User: The target is the molybdopterin synthase sulfur carrier subunit from Galdieria.

Target sequence: MTTCCEVTILLFASAKEAMKCSRLQLVVSHSTCVRELVNQILPKEYPALTEFLKFSQIALNCEYIDKDSNHLLQQGDEIAIIVPVSGG

Starting nanobody, numbered sequentially: QVQLQESGGGLVQAGGSLRLSCAASGHNVILYIIGWFRQAPGKEREFVGAIILIDGSTSYADSVKDRFTISRDNAKNTVYLEMNNLKPEDTAVYYCAAGKIGYEGLSDPGSYDYWGQGTQVTVSS

A model of the two together, with the target as the first chain:
């Protein structure tokens, strides 16, 4: 049986401004990984994030994670889209 | 995981100015909110203001919002609290604290996992 989990997308800087919110709630299947979330689900559900997702780093629960990670999402996970502000 | 050290406290005359520093070190500091709190003798710890390190957005308690400014230097992992037009009622030990960026209750001390040791600010009349 497929089960779902609810995850939170945290938005900052220009992504927050473009989406006009600082948080998004999203329901995904429990078999969804970070790579699928970042590369497929978020651009489809929120097309305005597509450009930001290309150049931003991603943090899962306050830890940086590769956008290509196969790490499975869990209920209550918080995914931050870290838009470069100063070029680092 | 995150260590915080306040500095810059001292004795200042009413109407004066003082700048506090909060030096942060540790793992992934940029992914934290830094809050300032203060505690006068016999009173509960009071929220002063906070800054989100990722984008620099700030919020302040109503009692200080026209007089205090929070800023950051992310290259040095340091947050500043600039206090102007100080009053005797601003006398307190000032603490900086760090909480994860997912927390929504910025004014709630329970939202912060790491705390500095505090620095004394005394405003004389």
């Amino acid at each position: 049986m497929t089960t779902c989990c609810e995850v939170t997308i945290l938005l900052f800087a220009s992504a927050k401004e473009a989406m006009k919110c600082s948080r998004l709630q999203l329901v995904v299947s429990h078999s969804t990984c970070v790579r699928e979330l970042v590369n497929q689900i978020l651009p489809k559900e929120y097309p305005a994030l597509t450009e930001f997702l290309k150049f931003s780093q991603i943090a899962l629960n306050c830890e940086y994670i590769d956008k290509d990670s196969n790490h499975l999402l869990q209920q209550g996970d918080e995914i931050a889209i870290i838009v470069p502000v100063s070029g680092g | 995981q995150v260590q915080l050290q306040e500095s810059g406290g001292g004795l200042v005359q009413a109407g004066g100015s003082l700048r506090l520093s909060c030096a942060a070190s540790g793992h992934n500091v940029i992914l934290y909110i830094i809050g300032w709190f203060r505690q006068a003798p016999g009173k509960e710890r009071e929220f002063v203001g906070a800054i989100i390190l990722i984008d620099g957005s700030t919020s302040y308690a109503d009692s200080v919002k026209d007089r205090f400014t929070i800023s950051r230097d992310n290259a040095k992992n340091t947050v500043y609290l600039e206090m102007n037009n100080l009053k005797p009622e601003d006398t307190a030990v000032y603490y900086c604290a760090a909480g994860k960026i997912g927390y929504e209750g910025l004014s709630d001390p329970g939202s912060y996992d790491y705390w500095g040791q505090g620095t004394q600010v005394t405003v004389s009349s």

All structures and binding effects here are computed, not measured.

What does L31R do in the nanobody's CDR1?

Expert: It is predicted to be very harmful. L31 packs against the target's A59, C62, Y64 and I82, whereas the arginine variant has no reliable pose. That largely nonpolar patch probably accommodates a long, charged side chain poorly.

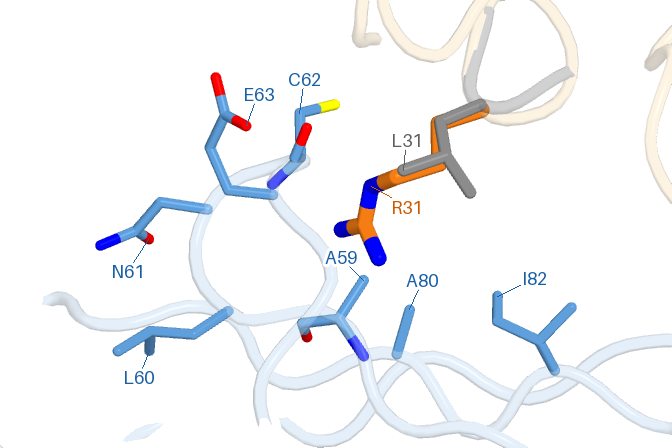
L31R overlaid on the baseline pose near A59, C62 and I82, with the old side chain gray, the new one orange and target residues blue. Dashes in these pictures mark polar contacts in a single prediction; some don't hold up in repeat predictions, and the text doesn't count them.

User: What about L31Y?

Expert: This mutation is also predicted to be very harmful. Leucine's packing gives way to a complex that cannot be modelled confidently. Tyrosine's size or its polar hydroxyl could be responsible, but this step cannot distinguish them.

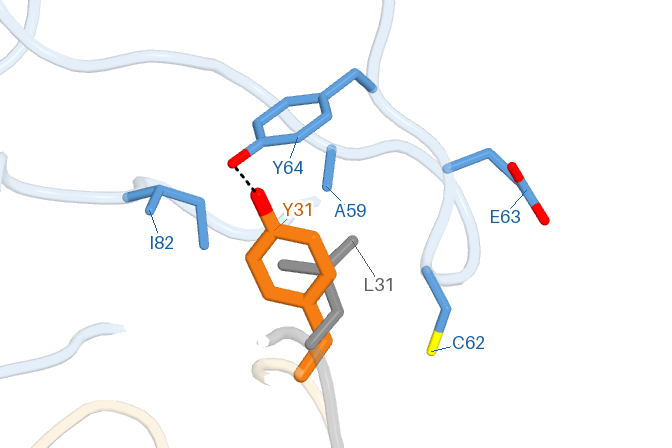
L31Y with the target's A59, C62, Y64 and I82.

User: How does G102Q/E104I fare in CDR3?

Expert: The pair is predicted to be severely harmful. In the baseline, G102's backbone hydrogen-bonds to the target's R23, while E104 packs against that arginine and forms a salt bridge. The variant's placement is uncertain. Isoleucine cannot supply the charge, and glutamine may crowd the loop, so either could be at fault.

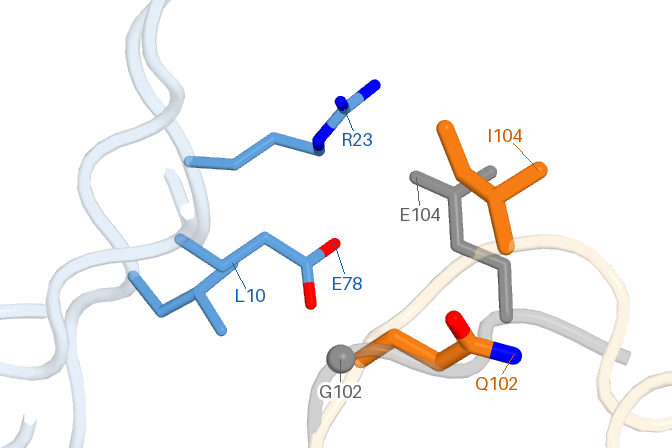
G102Q/E104I with the target's L10, R23 and E78.

User: And D55I/G102P, spanning CDR2 and CDR3?

Expert: Together they are predicted to be very harmful, leaving no dependable pose. D55 lies against the target's F12 and A13, hydrogen-bonds to the A13 backbone and forms a salt bridge with K16. Isoleucine can make neither polar interaction, and proline may distort the backbone that meets R23. Their effects cannot be separated.

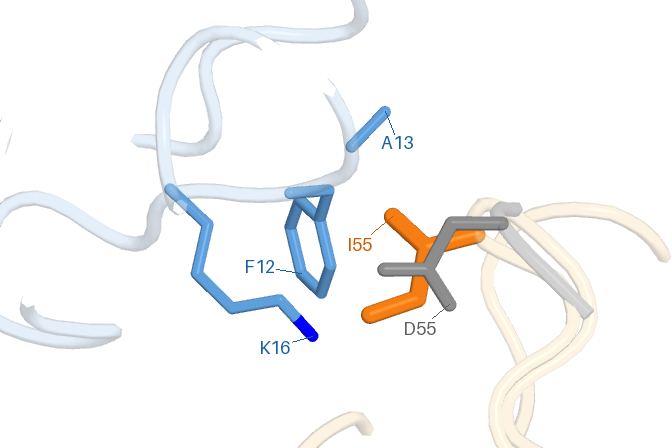
D55I overlaid on the baseline pose near the target's F12, A13 and K16.

User: What happens with L31V/I52N?

Expert: This step is predicted to be strongly harmful, and no convincing complex emerges. Valine may be too short for the patch L31 covers. In CDR2, asparagine puts a polar group where I52 packs against the target's F12. Either change could weaken the nonpolar contact.

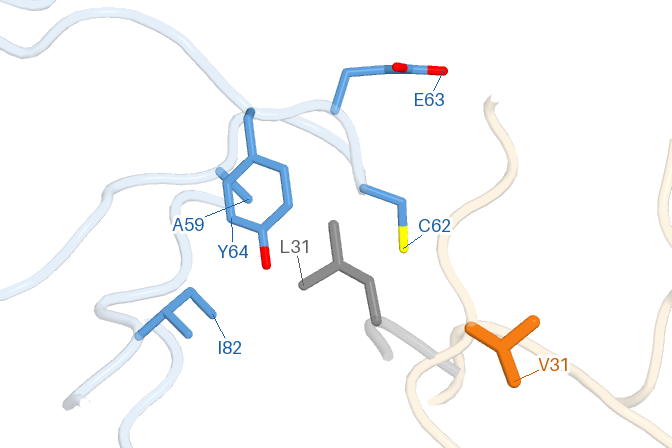
L31V overlaid on the baseline pose near the target's A59, C62, Y64 and I82.

User: What about L31D/D55L?

Expert: The combination is predicted to be very harmful, with no trustworthy pose. It places a charge at the nonpolar patch around the target's I82 and removes the one paired with its K16. Both are plausible costs, though neither is isolated.

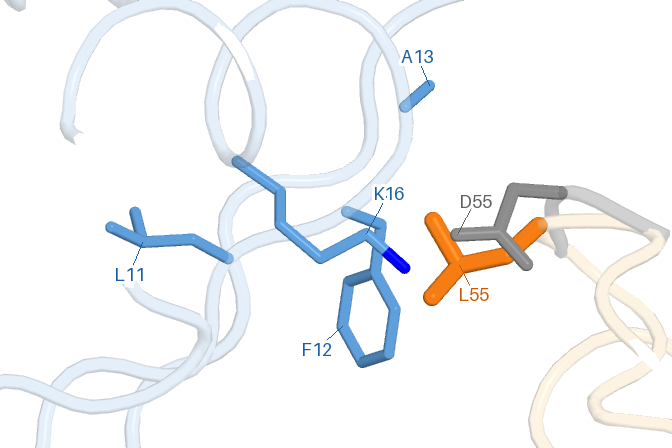
D55L overlaid on the baseline pose near the target's F12, A13 and K16.

User: How does L31F/I52V compare?

Expert: It is predicted to be helpful and becomes the baseline. F31 keeps leucine's contacts with the target's A59, C62, Y64 and I82, and V52 still touches F12, although the nanobody's N28 stops packing against Y64. The ring may fill the patch better, but the credit belongs to the pair. Phenylalanine's fit also suggests that tyrosine's problem is its hydroxyl.

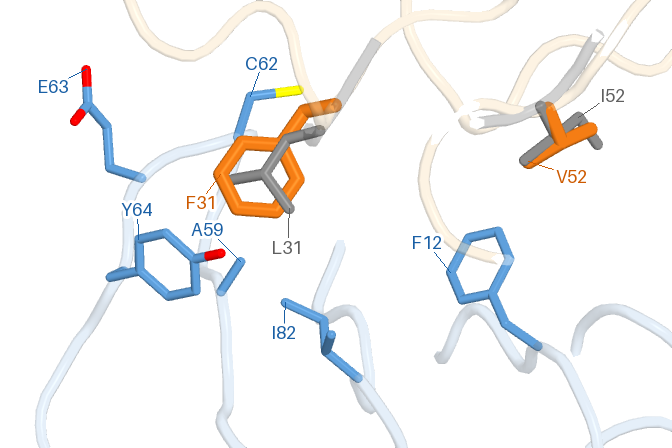
L31F/I52V with the target's F12, A59, C62, Y64 and I82.

User: What does G110N do in CDR3?

Expert: It is predicted to be harmless, leaving the design about level. Neither glycine nor asparagine makes a lasting target contact here, which may explain the tolerance. The baseline keeps G110.

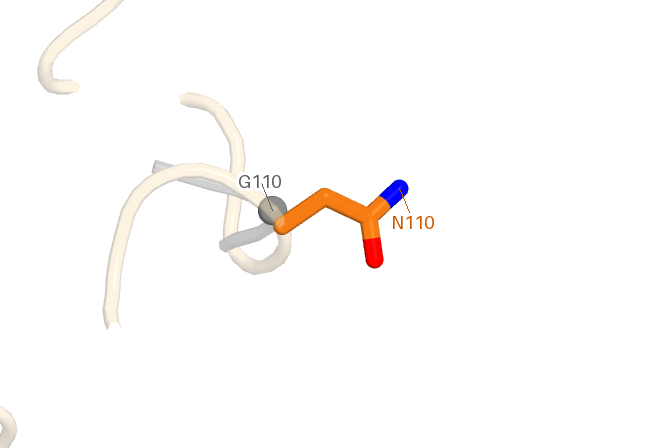
G110N, with no target residue close enough to show.

User: And Y103Q, in the same loop?

Expert: This one is predicted to be helpful, so Q103 joins F31 and V52 in the baseline. Y103 only grazes the target's R23, and glutamine has no persistent target contact. The contacts do not explain the gain.

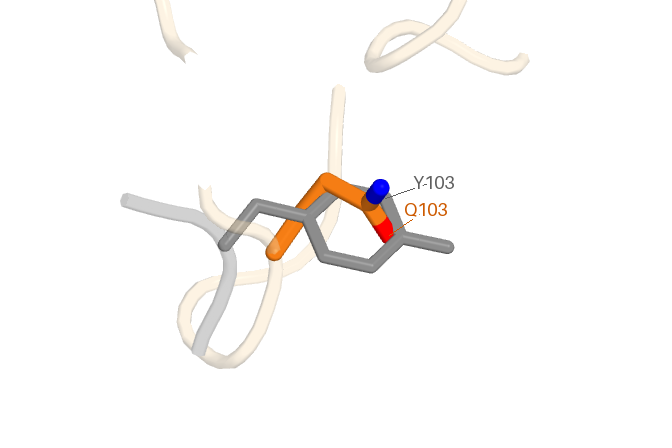
Y103Q, with no target residue near enough to draw.

User: What about D55V alone?

Expert: D55V is predicted to be highly harmful, and the complex can no longer be placed reliably. Valine cannot reproduce aspartate's hydrogen bond to the target's A13 backbone or its salt bridge with K16. This single mutation suggests that those polar interactions matter, and fits the earlier pairs containing I55 or L55.

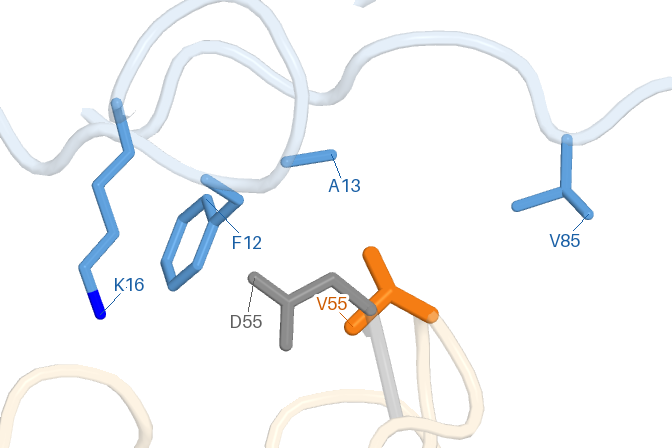
D55V with the target's F12, A13, K16 and V85.

User: How does H27N fare in CDR1?

Expert: The mutation is predicted to be harmful. H27 packs against the target's E63 and hydrogen-bonds to it, whereas N27 makes no stable contact. The neighbouring N28 loses its own hydrogen bond to E63 too. Histidine's reach and shape may help hold this stretch of loop in place.

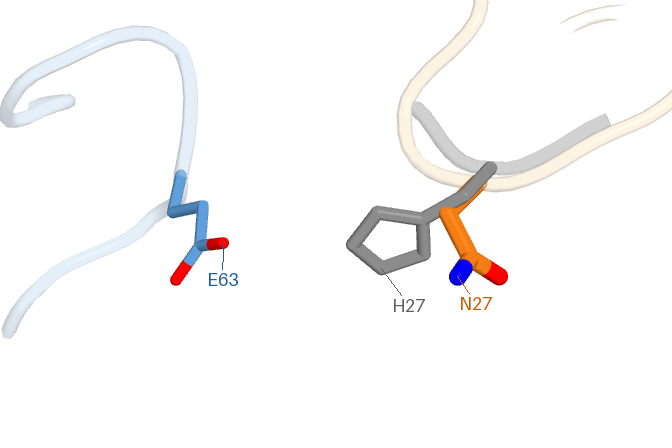
H27N with the target's E63.

User: What does I101M do in CDR3?

Expert: It is predicted to be harmful. I101 rests against the target's L10 and F12. Methionine keeps F12 and reaches C62 and A80, but leaves L10. The new contacts apparently do not compensate, perhaps because a branched, less flexible side chain fits this surface better.

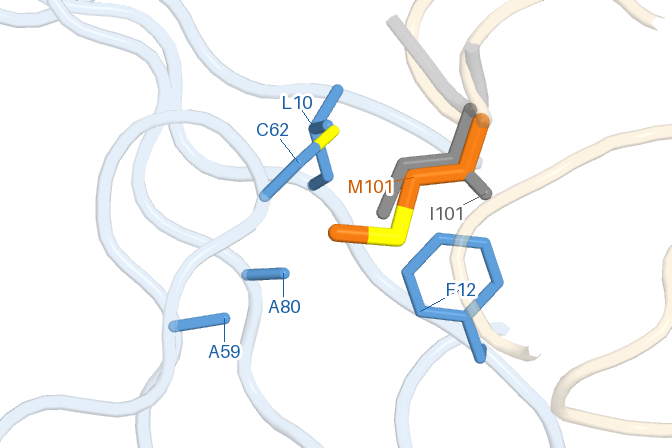
I101M with the target's L10, F12, C62 and A80.

User: And N28Y/I54V, in CDR1 and CDR2?

Expert: A strongly harmful effect is predicted. N28 hydrogen-bonds to the target's E63 and C62 backbone, while Y28 only packs against E63 and Y64. The nanobody's H27 also loses its hydrogen bond and packing with E63. V54 retains isoleucine's contacts with the target's F12 and I82, so the disrupted polar network is the likelier cause, though valine may contribute.

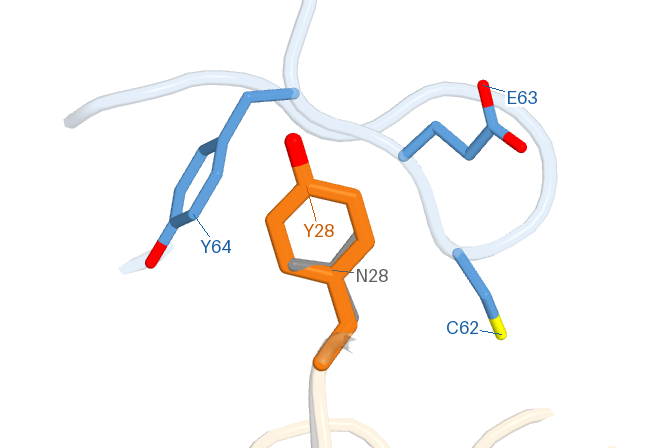
N28Y with the target's C62, E63 and Y64.

User: What happens with F31L/L53H?

Expert: This pair is predicted to be very harmful. L31 still meets the target's A59, C62, Y64 and I82, but lacks the contact F31 makes with E63 in the current baseline. The nanobody's I101 also loses the target's L10. Position 53 in CDR2 has no consistent target contact with either residue, yet could affect loop shape, so the reversion cannot take all the blame.

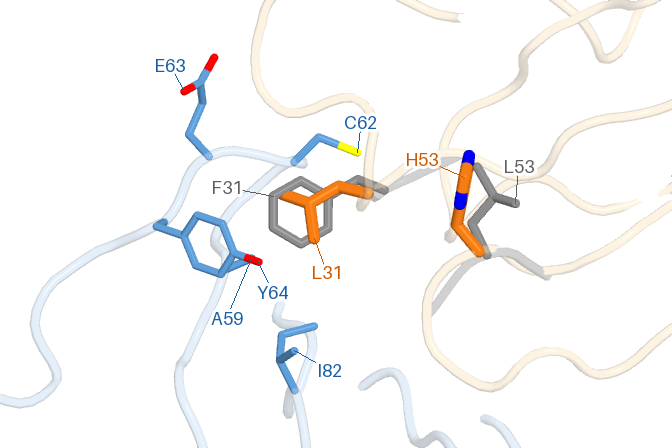
F31L/L53H with the target's A59, C62, E63, Y64 and I82.

User: What about H27E/G102W?

Expert: The prediction is that it is severely harmful, with no reliable pose. Glutamate replaces histidine's hydrogen bond with a possible repulsion from the target's E63. Tryptophan adds considerable bulk where glycine's backbone meets the target's R23. Either could account for the result.

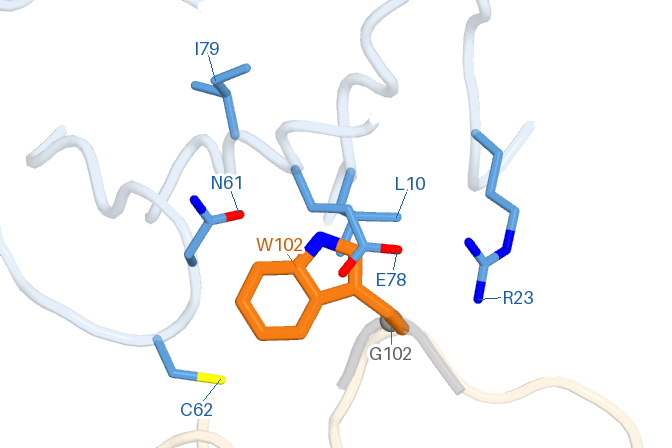
G102W with the target's L10, R23, N61, C62 and E78.

User: How does H27K/I54G fare?

Expert: It is predicted to be very harmful, and the binding arrangement becomes uncertain. Lysine could in principle pair with the target's E63, but may not replace histidine's geometry. Glycine removes the side chain that packs against the target's F12 and I82. This step cannot apportion the loss.

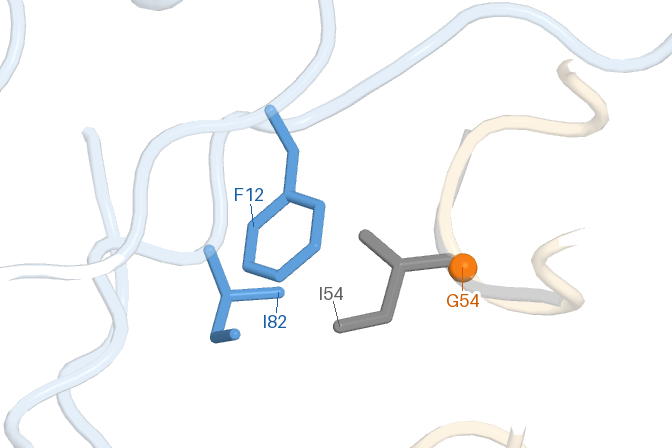
I54G overlaid on the baseline pose near the target's F12 and I82.

User: Which design is best overall?

Expert: The baseline carrying L31F/I52V/Y103Q is predicted to be far better than the start, with moderate confidence in its modelled interface.

Final sequence: QVQLQESGGGLVQAGGSLRLSCAASGHNVIFYIIGWFRQAPGKEREFVGAIVLIDGSTSYADSVKDRFTISRDNAKNTVYLEMNNLKPEDTAVYYCAAGKIGQEGLSDPGSYDYWGQGTQVTVSS

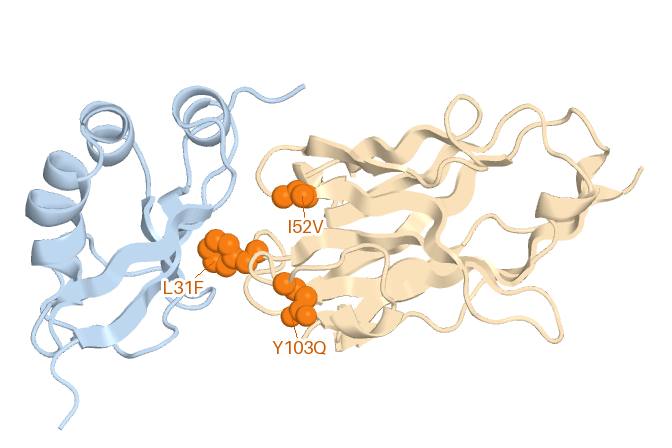
The final complex, with the target pale blue, the nanobody pale orange and side chains that differ from the start as orange spheres.

User: What does this target want from a binder?

Expert: The predictions favor nonpolar packing flanked by specific polar partners. The nanobody's F31 covers the target's A59, C62, Y64 and I82. Its V52, I54 and I101 gather around the target's F12, with I54 also reaching I82 and I101 reaching L10, while K100 rests against C62.

Among the polar contacts, the predictions favor D55 for the target's K16 and A13 backbone, and H27 with N28 for its E63 and C62 backbone. G102 and E104 engage the target's R23 and seem worth keeping, although they change only within paired mutations. Glutamine is preferred to tyrosine at 103, and position 110 tolerates asparagine.

The predictions argue against arginine or tyrosine at 31, a nonpolar residue at 55, asparagine at 27 and methionine at 101. Paired mutations also suggest caution about replacing N28, removing the side chain at 54 or enlarging G102.